The target was the cAMP-binding domain of CRP or of a regulatory subunit of cAMP-dependent protein kinases, from Bacillales.

Target sequence: MKFLSDQAVNTTYLEQIQMKYKLSNCKIRWLEFTSGELICQQGNPLEYIYFLVKGKVKIYTTSPEGRQLIVAFNRPLEVFGDVELIQNGHLLNTVEAVTPIVVGRISVIEANRLRATSDLDSTLLDIVSRKFLTKSTTLSFHLLHPTDVRFASYLYSITHDENGNCVQKKIASKDLKEIAGFINTTVRHQNRILHSFQKEGIIERIRGGLLLKSPSQLKDKANDNLYEIQ

Starting minibinder sequence: HISRKDVKRVVDFLERFGSLVKLEGGKLFVSEKELDEEEKEFNDIINDIDNGNLPQLVELKKNFQDFLPVLKAFVKKQAAQ

Backbone model:
Amino acid sequence: MKFLSDQAVNTTYLEQIQMKYKLSNCKIRWLEFTSGELICQQGNPLEYIYFLVKGKVKIYTTSPEGRQLIVAFNRPLEVFGDVELIQNGHLLNTVEAVTPIVVGRISVIEANRLRATSDLDSTLLDIVSRKFLTKSTTLSFHLLHPTDVRFASYLYSITHDENGNCVQKKIASKDLKEIAGFINTTVRHQNRILHSFQKEGIIERIRGGLLLKSPSQLKDKANDNLYEIQ
Amino acid sequence: HISRKDVKRVVDFLERFGSLVKLEGGKLFVSEKELDEEEKEFNDIINDIDNGNLPQLVELKKNFQDFLPVLKAFVKKQAAQ
């Protein structure tokens, strides 16, 4: 991660945060993260509230057995640490950059100051309630939808940026192995799907991973049921 | 008007309810007993704190009503193998 000066960030980011979250007179520090870096790690103490203003993240939970399950892919404008702030708890999820991202952050001390001097908790409830919709939709997706649709949706989400542009066509074998866990399937079932997608020309197996050949066919397989509900 | 303590009660409930879908033995699992308990808790929370259709709770109640049948259908499917 790298700190950014105020002059290095788009001047509208602060205004967007202040408008959506009804914040005023807050001290925001700007950071950038590269793809694969963790913004938040499950189980760590809450130290900062983060505002995603550029790029895309994935949010996931890890079970006690070490199994990971996707909760959501988030695009701007989103906040992290809001649930844990209200609960006075440790971080519930891991937040990982899918693309390069820019975040603004405030300390928990600053956030609690704002809660004491405004109706921020009412706004936080609205935010958490909307996140519940996202989480329940993702869980419904896991429970009710075929594995090939879930795989296509996940693969689409990690290959496309926040604007829907395909920015990554190569998936390393390590990342491919992780997908089976995130969408709650077996490696064997995922391999059958990969074979089918290759036969259809959607992907090609290559040394060290796979190549996405047809982003448009991939999107069609996902049937627009993406983990990125807004 | 909703108190800070009532906000926390709702948020704590939402986190518990969202955690009803678990990974056990590499499979998704929902306990019918836990689902029934949390449905009752939701109704108790609403009865205790929603005195006049608080705007913050309108969307939440709708989302809960939409999601609950999905979980109940999964529990029924799970029992049938």
């Amino acid at each position: 991660m790298k700190f950014l000066s105020d002059q290095a960030v788009n001047t509208t980011y602060l205004e967007q945060i202040q408008m959506k979250y009804k914040l005023s007179n807050c001290k925001i520090r700007w950071l950038e993260f590269t793809s694969g870096e963790l913004i938040c790690q499950q189980g760590n103490p809450l130290e900062y509230i983060y505002f995603l203003v550029k790029g895309k993240v994935k949010i996931y939970t890890t079970s006690p057995e070490g199994r990971q399950l996707i909760v959501a892919f988030n695009r701007p404008l989103e906040v992290f640490g809001d649930v844990e702030l209200i609960q006075n708890g440790h971080l519930l999820n891991t937040v990982e950059a899918v693309t390069p991202i820019v975040v603004g952050r405030i300390s928990v001390i600053e956030a609690n100051r704002l809660r004491a001097t405004s109706d921020l908790d009412s706004t936080l409830l609205d935010i958490v309630s909307r996140k519940f919709l996202t989480k329940s939709t993702t869980l419904s997706f896991h429970l009710l939808h075929p594995t090939d649709v879930r795989f296509a949706s996940y693969l689409y989400s990690i290959t496309h940026d926040e604007n829907g542009n395909c920015v990554q066509k190569k998936i390393a074998s390590k990342d491919l192995k992780e997908i089976a866990g995130f969408i709650n399937t077996t490696v064997r079932h995922q391999n059958r799907i990969l074979h089918s997608f290759q036969k259809e020309g959607i992907i090609e197996r290559i040394r060290g991973g796979l190549l996405l050949k047809s982003p448009s066919q991939l999107k069609d397989k996902a049937n627009d049921n993406l983990y990125e509900i807004q | 008007h909703i108190s800070r303590k009532d906000v926390k009660r709702v948020v704590d409930f939402l986190e518990r309810f969202g955690s009803l879908v678990k990974l056990e033995g590499g499979k998704l699992f929902v306990s019918e007993k836990e689902l029934d308990e949390e449905e009752k808790e939701f109704n108790d929370i609403i009865n205790d704190i929603d005195n006049g259709n608080l705007p913050q709770l309108v969307e939440l109640k709708k989302n809960f009503q939409d999601f609950l049948p999905v979980l109940k259908a999964f529990v029924k499917k799970q029992a049938a193998q």

All structures and binding changes described here were computed for each variant, not measured.

## Design 1

The starting binder received Val7Leu and Val11Ala in helix 1 and Asn63His in helix 3. Val7 had contacted target Ile86, Asp121 and Leu125; Val11, target Val83, Ile86, Gln87 and Val128; and Asn63, target Phe132 and Leu133. Following these mutations, the binder was predicted to bind more strongly, and it became the current lead. Leu7 additionally reached target Leu124, Ala11 kept only Ile86, and His63 retained its predecessor's partners. Leucine may have filled the largely hydrophobic site better, although no mutation was tested alone.

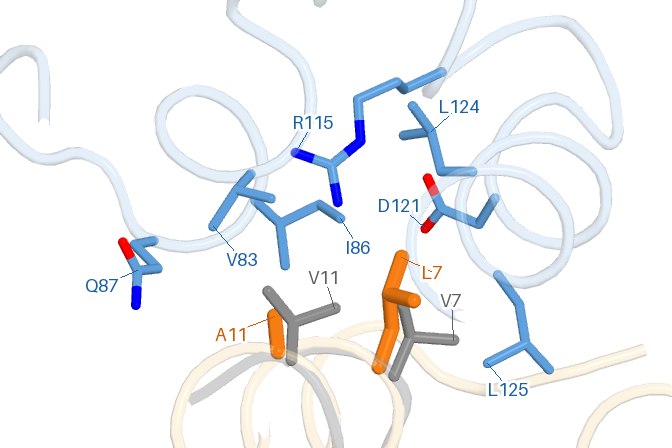
Val7Leu and Val11Ala near target Ile86, Gln87, Leu124 and Leu125, with old side chains gray, new ones orange and target residues blue. In every panel, a dashed line is a polar contact in that particular model; the text counts only contacts that most of the models share.

## Design 2

Arg4Glu and Leu7Tyr altered helix 1, where Arg4 had formed a salt bridge with target Asp121 beside the like-charged Arg115, and Leu7 had met target Ile86, Asp121, Leu124 and Leu125. The prediction was a large regression from the current lead. No reliable binding arrangement emerged, so crowding by tyrosine and repulsion between glutamate and target Asp121 remained conjectures.

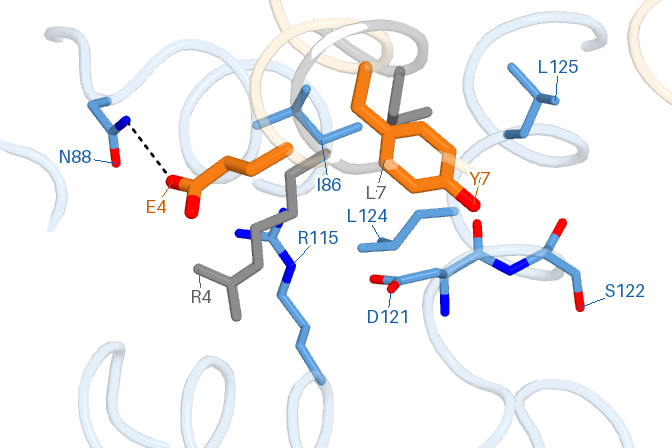
Leu7Tyr and Arg4Glu near target Ile86, Arg115, Asp121 and Leu125.

## Design 3

Ile2Asn replaced a loop residue lying against target Asp121 and Leu125. Glu15Trp replaced a helix 1 residue that touched target Leu92 and paired with Lys135. For this variant, binding was expected to be much weaker than the current lead's. Asn2 made no persistent contact, and Trp15 kept Leu92 without the salt bridge. Losing the nonpolar contact at position 2 or adding bulk at 15 could have been responsible.

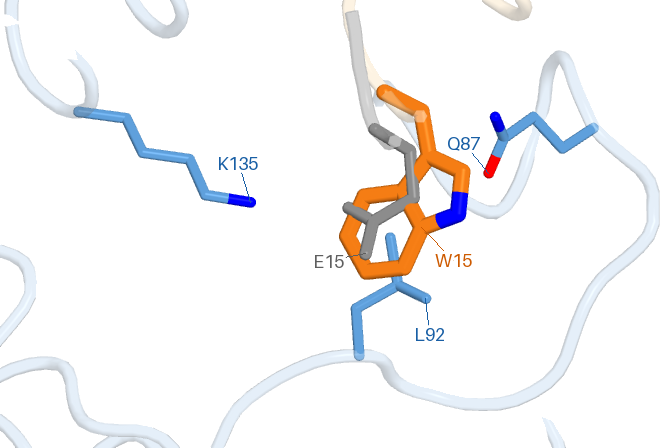
Glu15Trp near target Gln87, Leu92 and Lys135.

## Design 4

This design combined Gly18Tyr in helix 1, Leu28Asn in a loop and Leu60Val in helix 3. Gly18 had only grazed target Lys135 and Leu139, Leu28 had contacted target His142, Leu143 and Asn184, and Leu60 had rested on target Phe132. In the computational screen, the mutations left binding about unchanged, and the current lead was retained. Tyr18 engaged target Lys135 and Leu139, Asn28 hydrogen-bonded to target Asn184 and the His142 backbone, and Val60 touched target Ser129 and Phe132. The substitutions were either tolerated or offset one another.

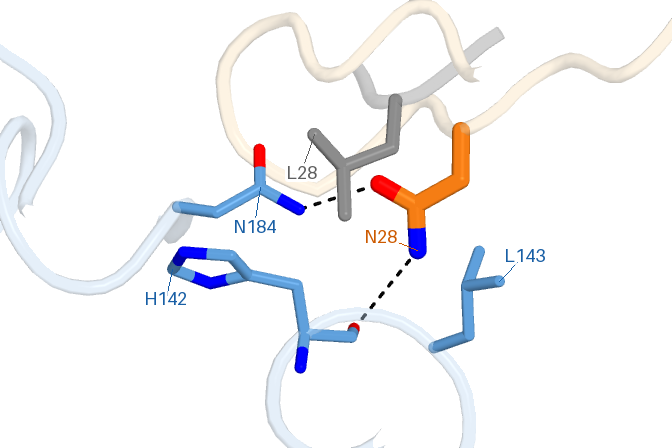
Leu28Asn near target His142, Leu143 and Asn184.

## Design 5

Leu7Phe was paired with Gln56Met. Leu7 had occupied the site around target Ile86 and Leu124, while Gln56, in helix 3, had touched target Leu125 and hydrogen-bonded to Asp126 and the Ser122 backbone. Adopting both was predicted to bring a large loss of binding. Phe7 lost target Asp121, Met56 lay against target Asp126 and Ser129 without hydrogen bonds, and binder Lys8 and Ala11 lost contacts. The rigid ring may have displaced helix 1, though methionine could also have contributed.

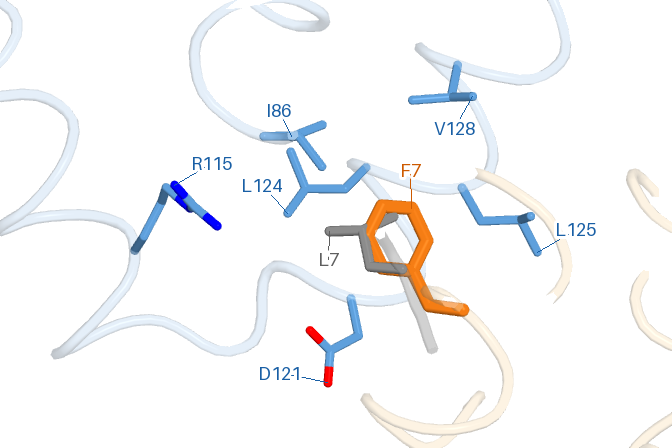
Leu7Phe near target Ile86, Asp121, Leu124 and Leu125.

## Design 6

The mutations were Arg4Gln, Leu14Phe and Gln56Thr. Arg4 had paired with target Asp121, Leu14 in helix 1 had contacted target Val128 and Phe132, and Gln56 had bonded to target Ser122 and Asp126. The computed effect was unfavorable for binding. Gln4 made only marginal contact, Phe14 added target Ser129, and Thr56 kept the Asp126 bond but lost the one to Ser122. These changes did not single out a cause.

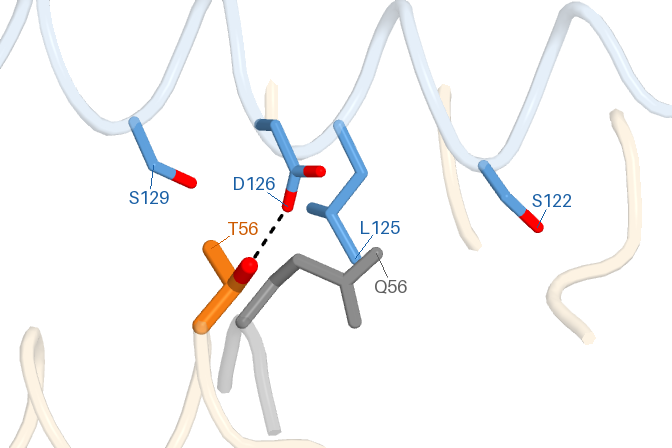
Gln56Thr near target Ser122, Leu125, Asp126 and Ser129.

## Design 7

Arg4Pro and Ser19Asp changed helix 1. Arg4 had sat between target Arg115 and Asp121, whereas Ser19 had no consistent partner. Following these mutations, the modelled binder bound more strongly and became the current lead. Pro4 scarcely reached the target, Asp19 stayed uninvolved, and binder Leu57 gained contact with target Leu125. The salt bridge was thus dispensable, but the contacts did not clearly explain the gain. Proline may have suited the start of the helix, since relief of repulsion from target Arg115 had not been enough in the Gln4 design.

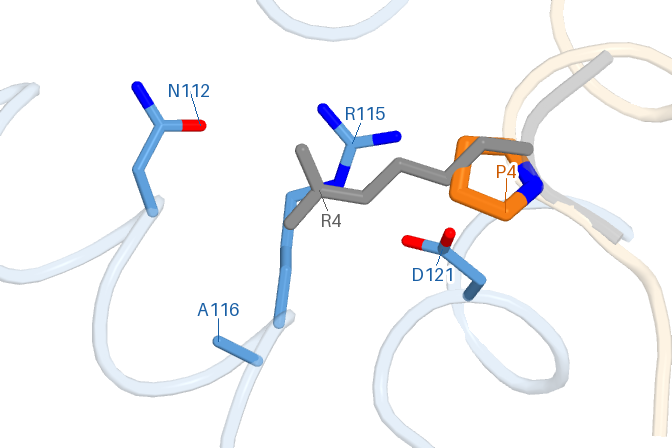
Arg4Pro near target Arg115 and Asp121.

## Design 8

Leu7Val, Val21Leu and Leu28Ser were introduced together. Leu7 had reached target Leu124, Val21 in helix 1 had touched target Leu139 and Leu143, and Leu28 had met target His142, Leu143 and Asn184. The predicted result was a steep regression from the current lead. Val7 lost Leu124, Leu21 lost Leu143, and Ser28 had no lasting contact. Thinner hydrophobic packing at both ends of the interface was a plausible cause.

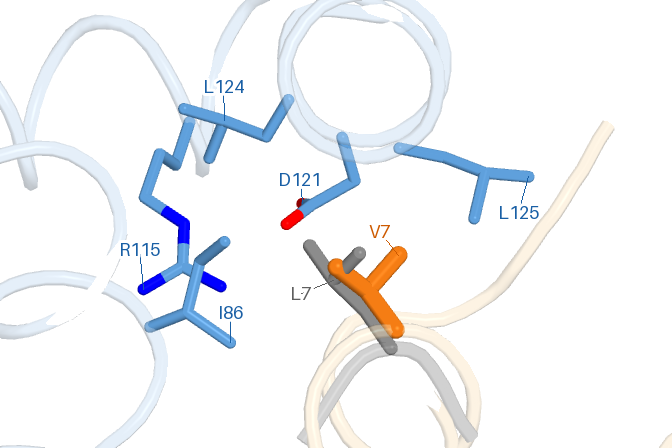
Leu7Val near target Ile86, Asp121, Leu124 and Leu125.

## Design 9

This design carried Lys8Val, Glu15Tyr and Leu60Gln. Lys8 had touched target Gln87, Glu15 had contacted target Val83 and Leu92 and paired with Lys135, and Leu60 had lain against target Ser129 and Phe132. Binding of this variant was expected to be weaker than the current lead's. Val8 only brushed target Ile86, Tyr15 kept just Leu92, and Gln60 lost Phe132. Polar glutamine was probably a poorer partner for that aromatic ring, although its effect was not isolated.

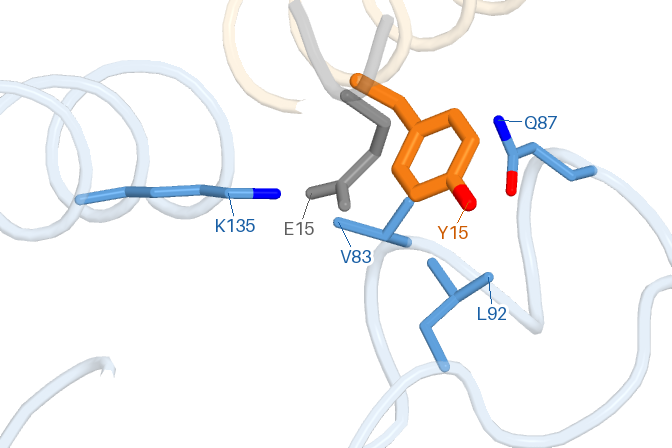
Glu15Tyr near target Val83, Leu92 and Lys135.

## Design 10

Pro4Met, Leu28Ile and Leu60Met were combined. Pro4 had been at the fringe of target Arg115 and Asp121, Leu28 against target His142, Leu143 and Asn184, and Leu60 against target Ser129 and Phe132. The screen predicted essentially unchanged binding, and the current lead stayed. Met4 remained peripheral, Ile28 kept only Leu143, and Met60 preserved both partners. These positions appeared to accept different nonpolar shapes, so proline was not uniquely suitable at position 4.

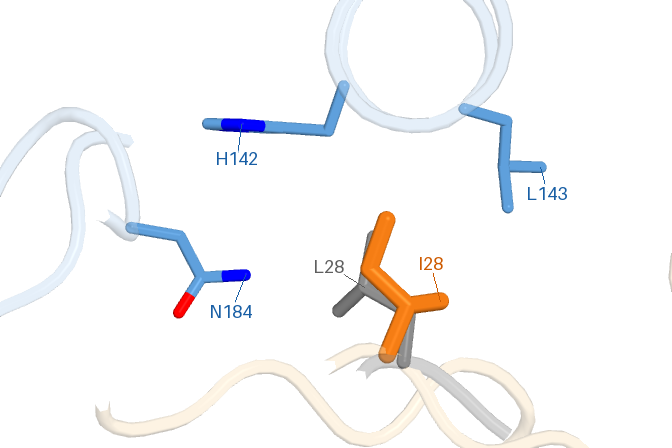
Leu28Ile near target His142, Leu143 and Asn184.

## Design 11

Leu7Ala, Val10Ile and Glu15Leu all fell in helix 1. Leu7 had contacted target Ile86, Asp121, Leu124 and Leu125; Val10, target Leu125; and Glu15, target Val83, Leu92 and Lys135. Taking on these mutations was predicted to cause a large loss of binding. Ala7 and Ile10 touched only Leu125, while Leu15 met target Val83 and Gln87. Alanine probably left the site at position 7 underfilled, though the other mutations may have added to the loss.

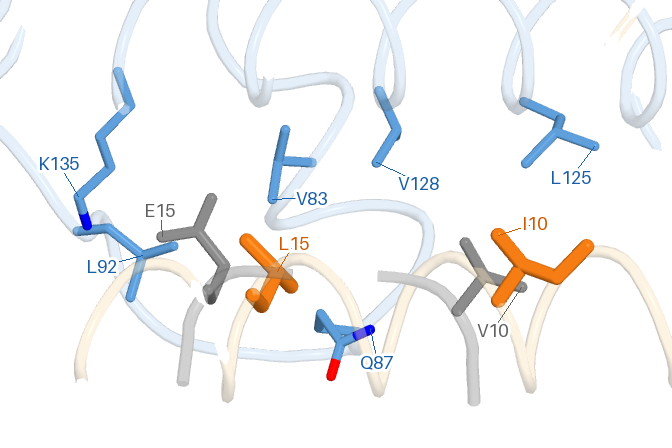
Glu15Leu and Val10Ile near target Val83, Gln87, Leu92, Leu125 and Lys135.

## Design 12

Glu15Val replaced the residue that touched target Val83 and Leu92 and paired with Lys135. Phe74Val replaced a helix 3 contact with target Leu143. The computed effect was about neutral for binding, and neither mutation was carried forward. Val15 still touched Leu92, and Val74 still reached Leu143. Neither the salt bridge nor the ring seemed essential, suggesting that earlier losses involving position 15 arose from side-chain shape or accompanying mutations.

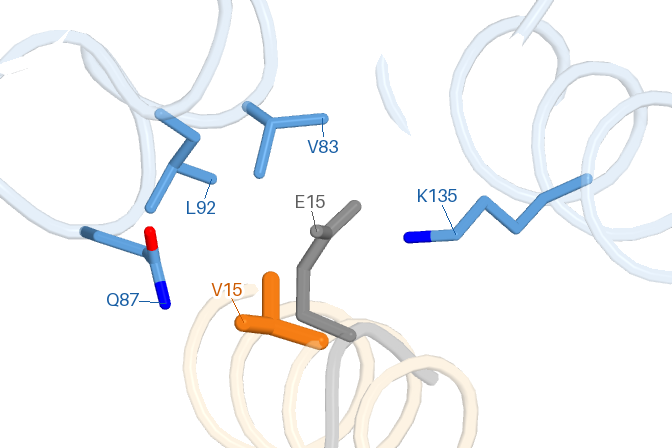
Glu15Val near target Val83, Leu92 and Lys135.

## Design 13

Leu23Met altered a loop residue in faint contact with target Arg67 and Asn184. Phe67Asn altered a helix 3 residue resting on target Ser136 and Leu139. Following these mutations, the binder was predicted to bind more weakly. Met23 contacted target Asn184, and Asn67 hydrogen-bonded to target Ser136 and Ser140 but lost Leu139. Because polar groups must shed water to pair, the new bonds may not have repaid the lost aromatic packing.

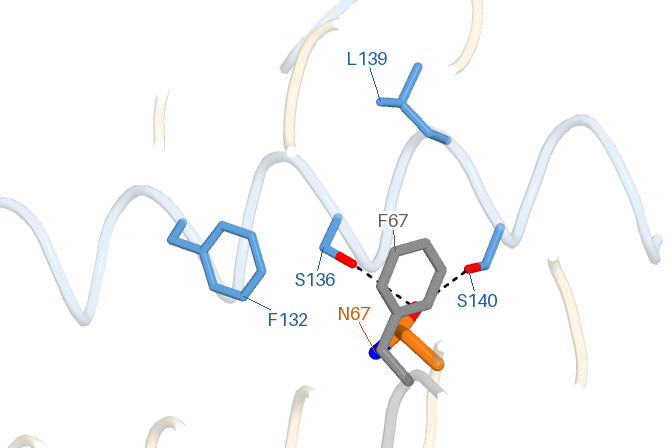
Phe67Asn near target Phe132, Ser136, Leu139 and Ser140.

## Design 14

Leu7Val, Ala11Val and His63Asn restored three starting residues. Leu7 had reached target Leu124, Ala11 had touched target Ile86, and His63 had contacted target Phe132 and Leu133. The prediction showed a large regression from the current lead. Val7 lost Leu124 and Asn63 lost Phe132, while Val11 added target Gln87 and Val128. This supported the value of the Design 1 mutations as a group and suggested that extra contact at position 11 was no substitute.

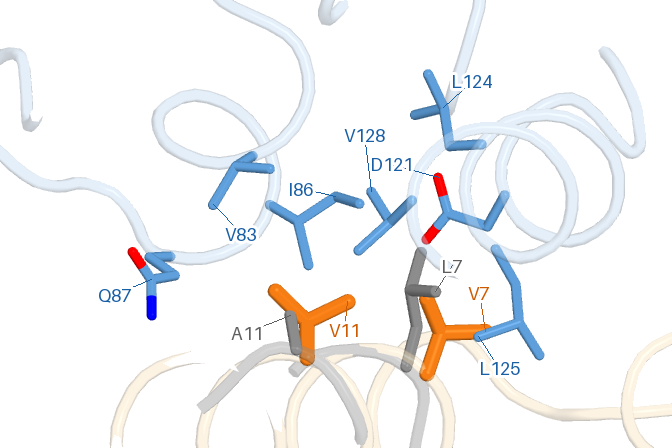
Leu7Val and Ala11Val near target Ile86, Gln87, Leu124 and Val128.

## Design 15

Gly18Phe was paired with Gln56Gly. Gly18 had hardly reached target Lys135 and Leu139, and Gln56 had touched target Leu125 and Asp126 while bonding to the Ser122 backbone. This variant was expected to bind more strongly than the current lead, which it replaced. Phe18 contacted target Phe132, Lys135 and Ser136, and the Gly56 backbone hydrogen-bonded to target Asp126 and Ser129. Binder Leu23 also gained target Leu139 and His142. The ring may have filled a gap while glycine let helix 3 approach more closely. Their contributions were not separated, and the earlier Tyr18 design had shown no net gain.

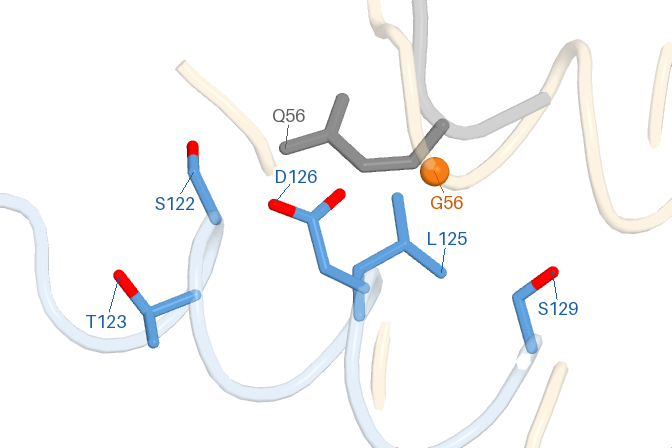
Gln56Gly near target Ser122, Leu125, Asp126 and Ser129.

## Design 16

Ala11Leu enlarged a residue touching target Ile86, and Leu71Phe enlarged a helix 3 residue just within reach of target Leu139 and Leu143. In the screen, the pair was predicted to weaken binding greatly. The complex could not be modelled with confidence, leaving no contacts to interpret. Crowding at either position was possible.

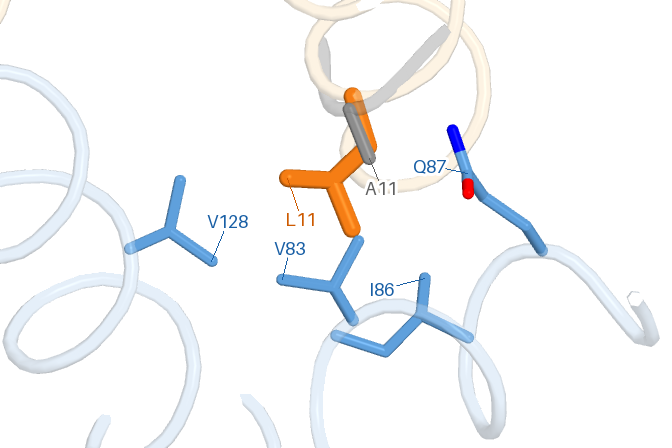
Ala11Leu near target Val83, Ile86, Gln87 and Val128.

## Design 17

Leu7Arg and Phe67Tyr were introduced. Leu7 had contacted target Ile86, Asp121, Leu124 and Leu125, and Phe67 had lain against target Phe132, Ser136 and Leu139. Adopting them was predicted to bring a severe loss of binding, and the current lead was kept. The binder's placement was too uncertain to assign contacts. Burying a charge among the target's aliphatic side chains was a likely penalty, though the added hydroxyl may also have fitted poorly.

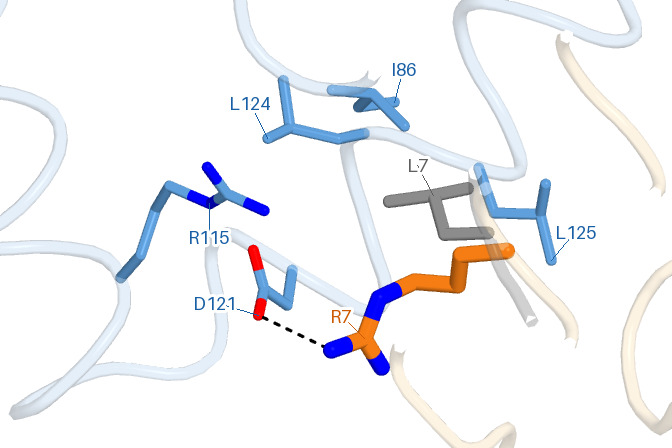
Leu7Arg near target Ile86, Asp121, Leu124 and Leu125.

## Overall result

Design 15 was the best overall, with a confidently modelled interface and far stronger predicted binding than the start. It carried Arg4Pro, Val7Leu, Val11Ala, Gly18Phe, Ser19Asp, Gln56Gly and Asn63His.

Final sequence: HISPKDLKRVADFLERFFDLVKLEGGKLFVSEKELDEEEKEFNDIINDIDNGNLPGLVELKKHFQDFLPVLKAFVKKQAAQ

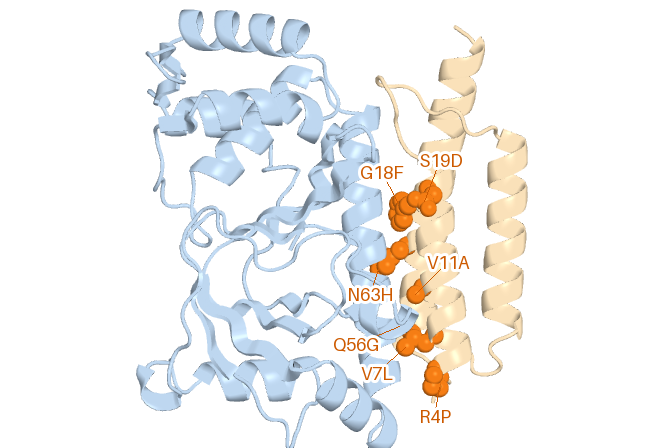
The final complex, with the target pale blue, the binder pale orange and side chains that differ from the start shown as orange spheres.

## What the predictions favored

The predictions favored a largely nonpolar binder face along the target's helical surface, from Ile86 and Leu125 through Phe132 to Leu139 and Leu143. Because mutations were always combined, preferences at single positions were inferences.

The clearest was leucine at binder position 7, against target Ile86, Leu124 and Leu125. Every design replacing it with a smaller, aromatic or charged residue was predicted to bind far more weakly. Nearby, the favored designs had nonpolar Ile2 and small Ala11.

Target Phe132 was best served by a surround of binder Leu14, Phe17, Phe18, Leu60, His63, Phe64 and Phe67. Position 60 tolerated valine or methionine, whereas designs with glutamine there, or asparagine or tyrosine at 67, fell behind. At position 56, the best design used glycine, whose backbone bonded to target Asp126 and Ser129.

Binder positions 28 and 74, beside target Leu143, were more permissive, and the salt bridges from positions 4 and 15 were dispensable. Overall, the predictions argued against replacing Leu7, enlarging Ala11, placing large aromatics at 15, or trading central hydrophobic packing for side-chain hydrogen bonds.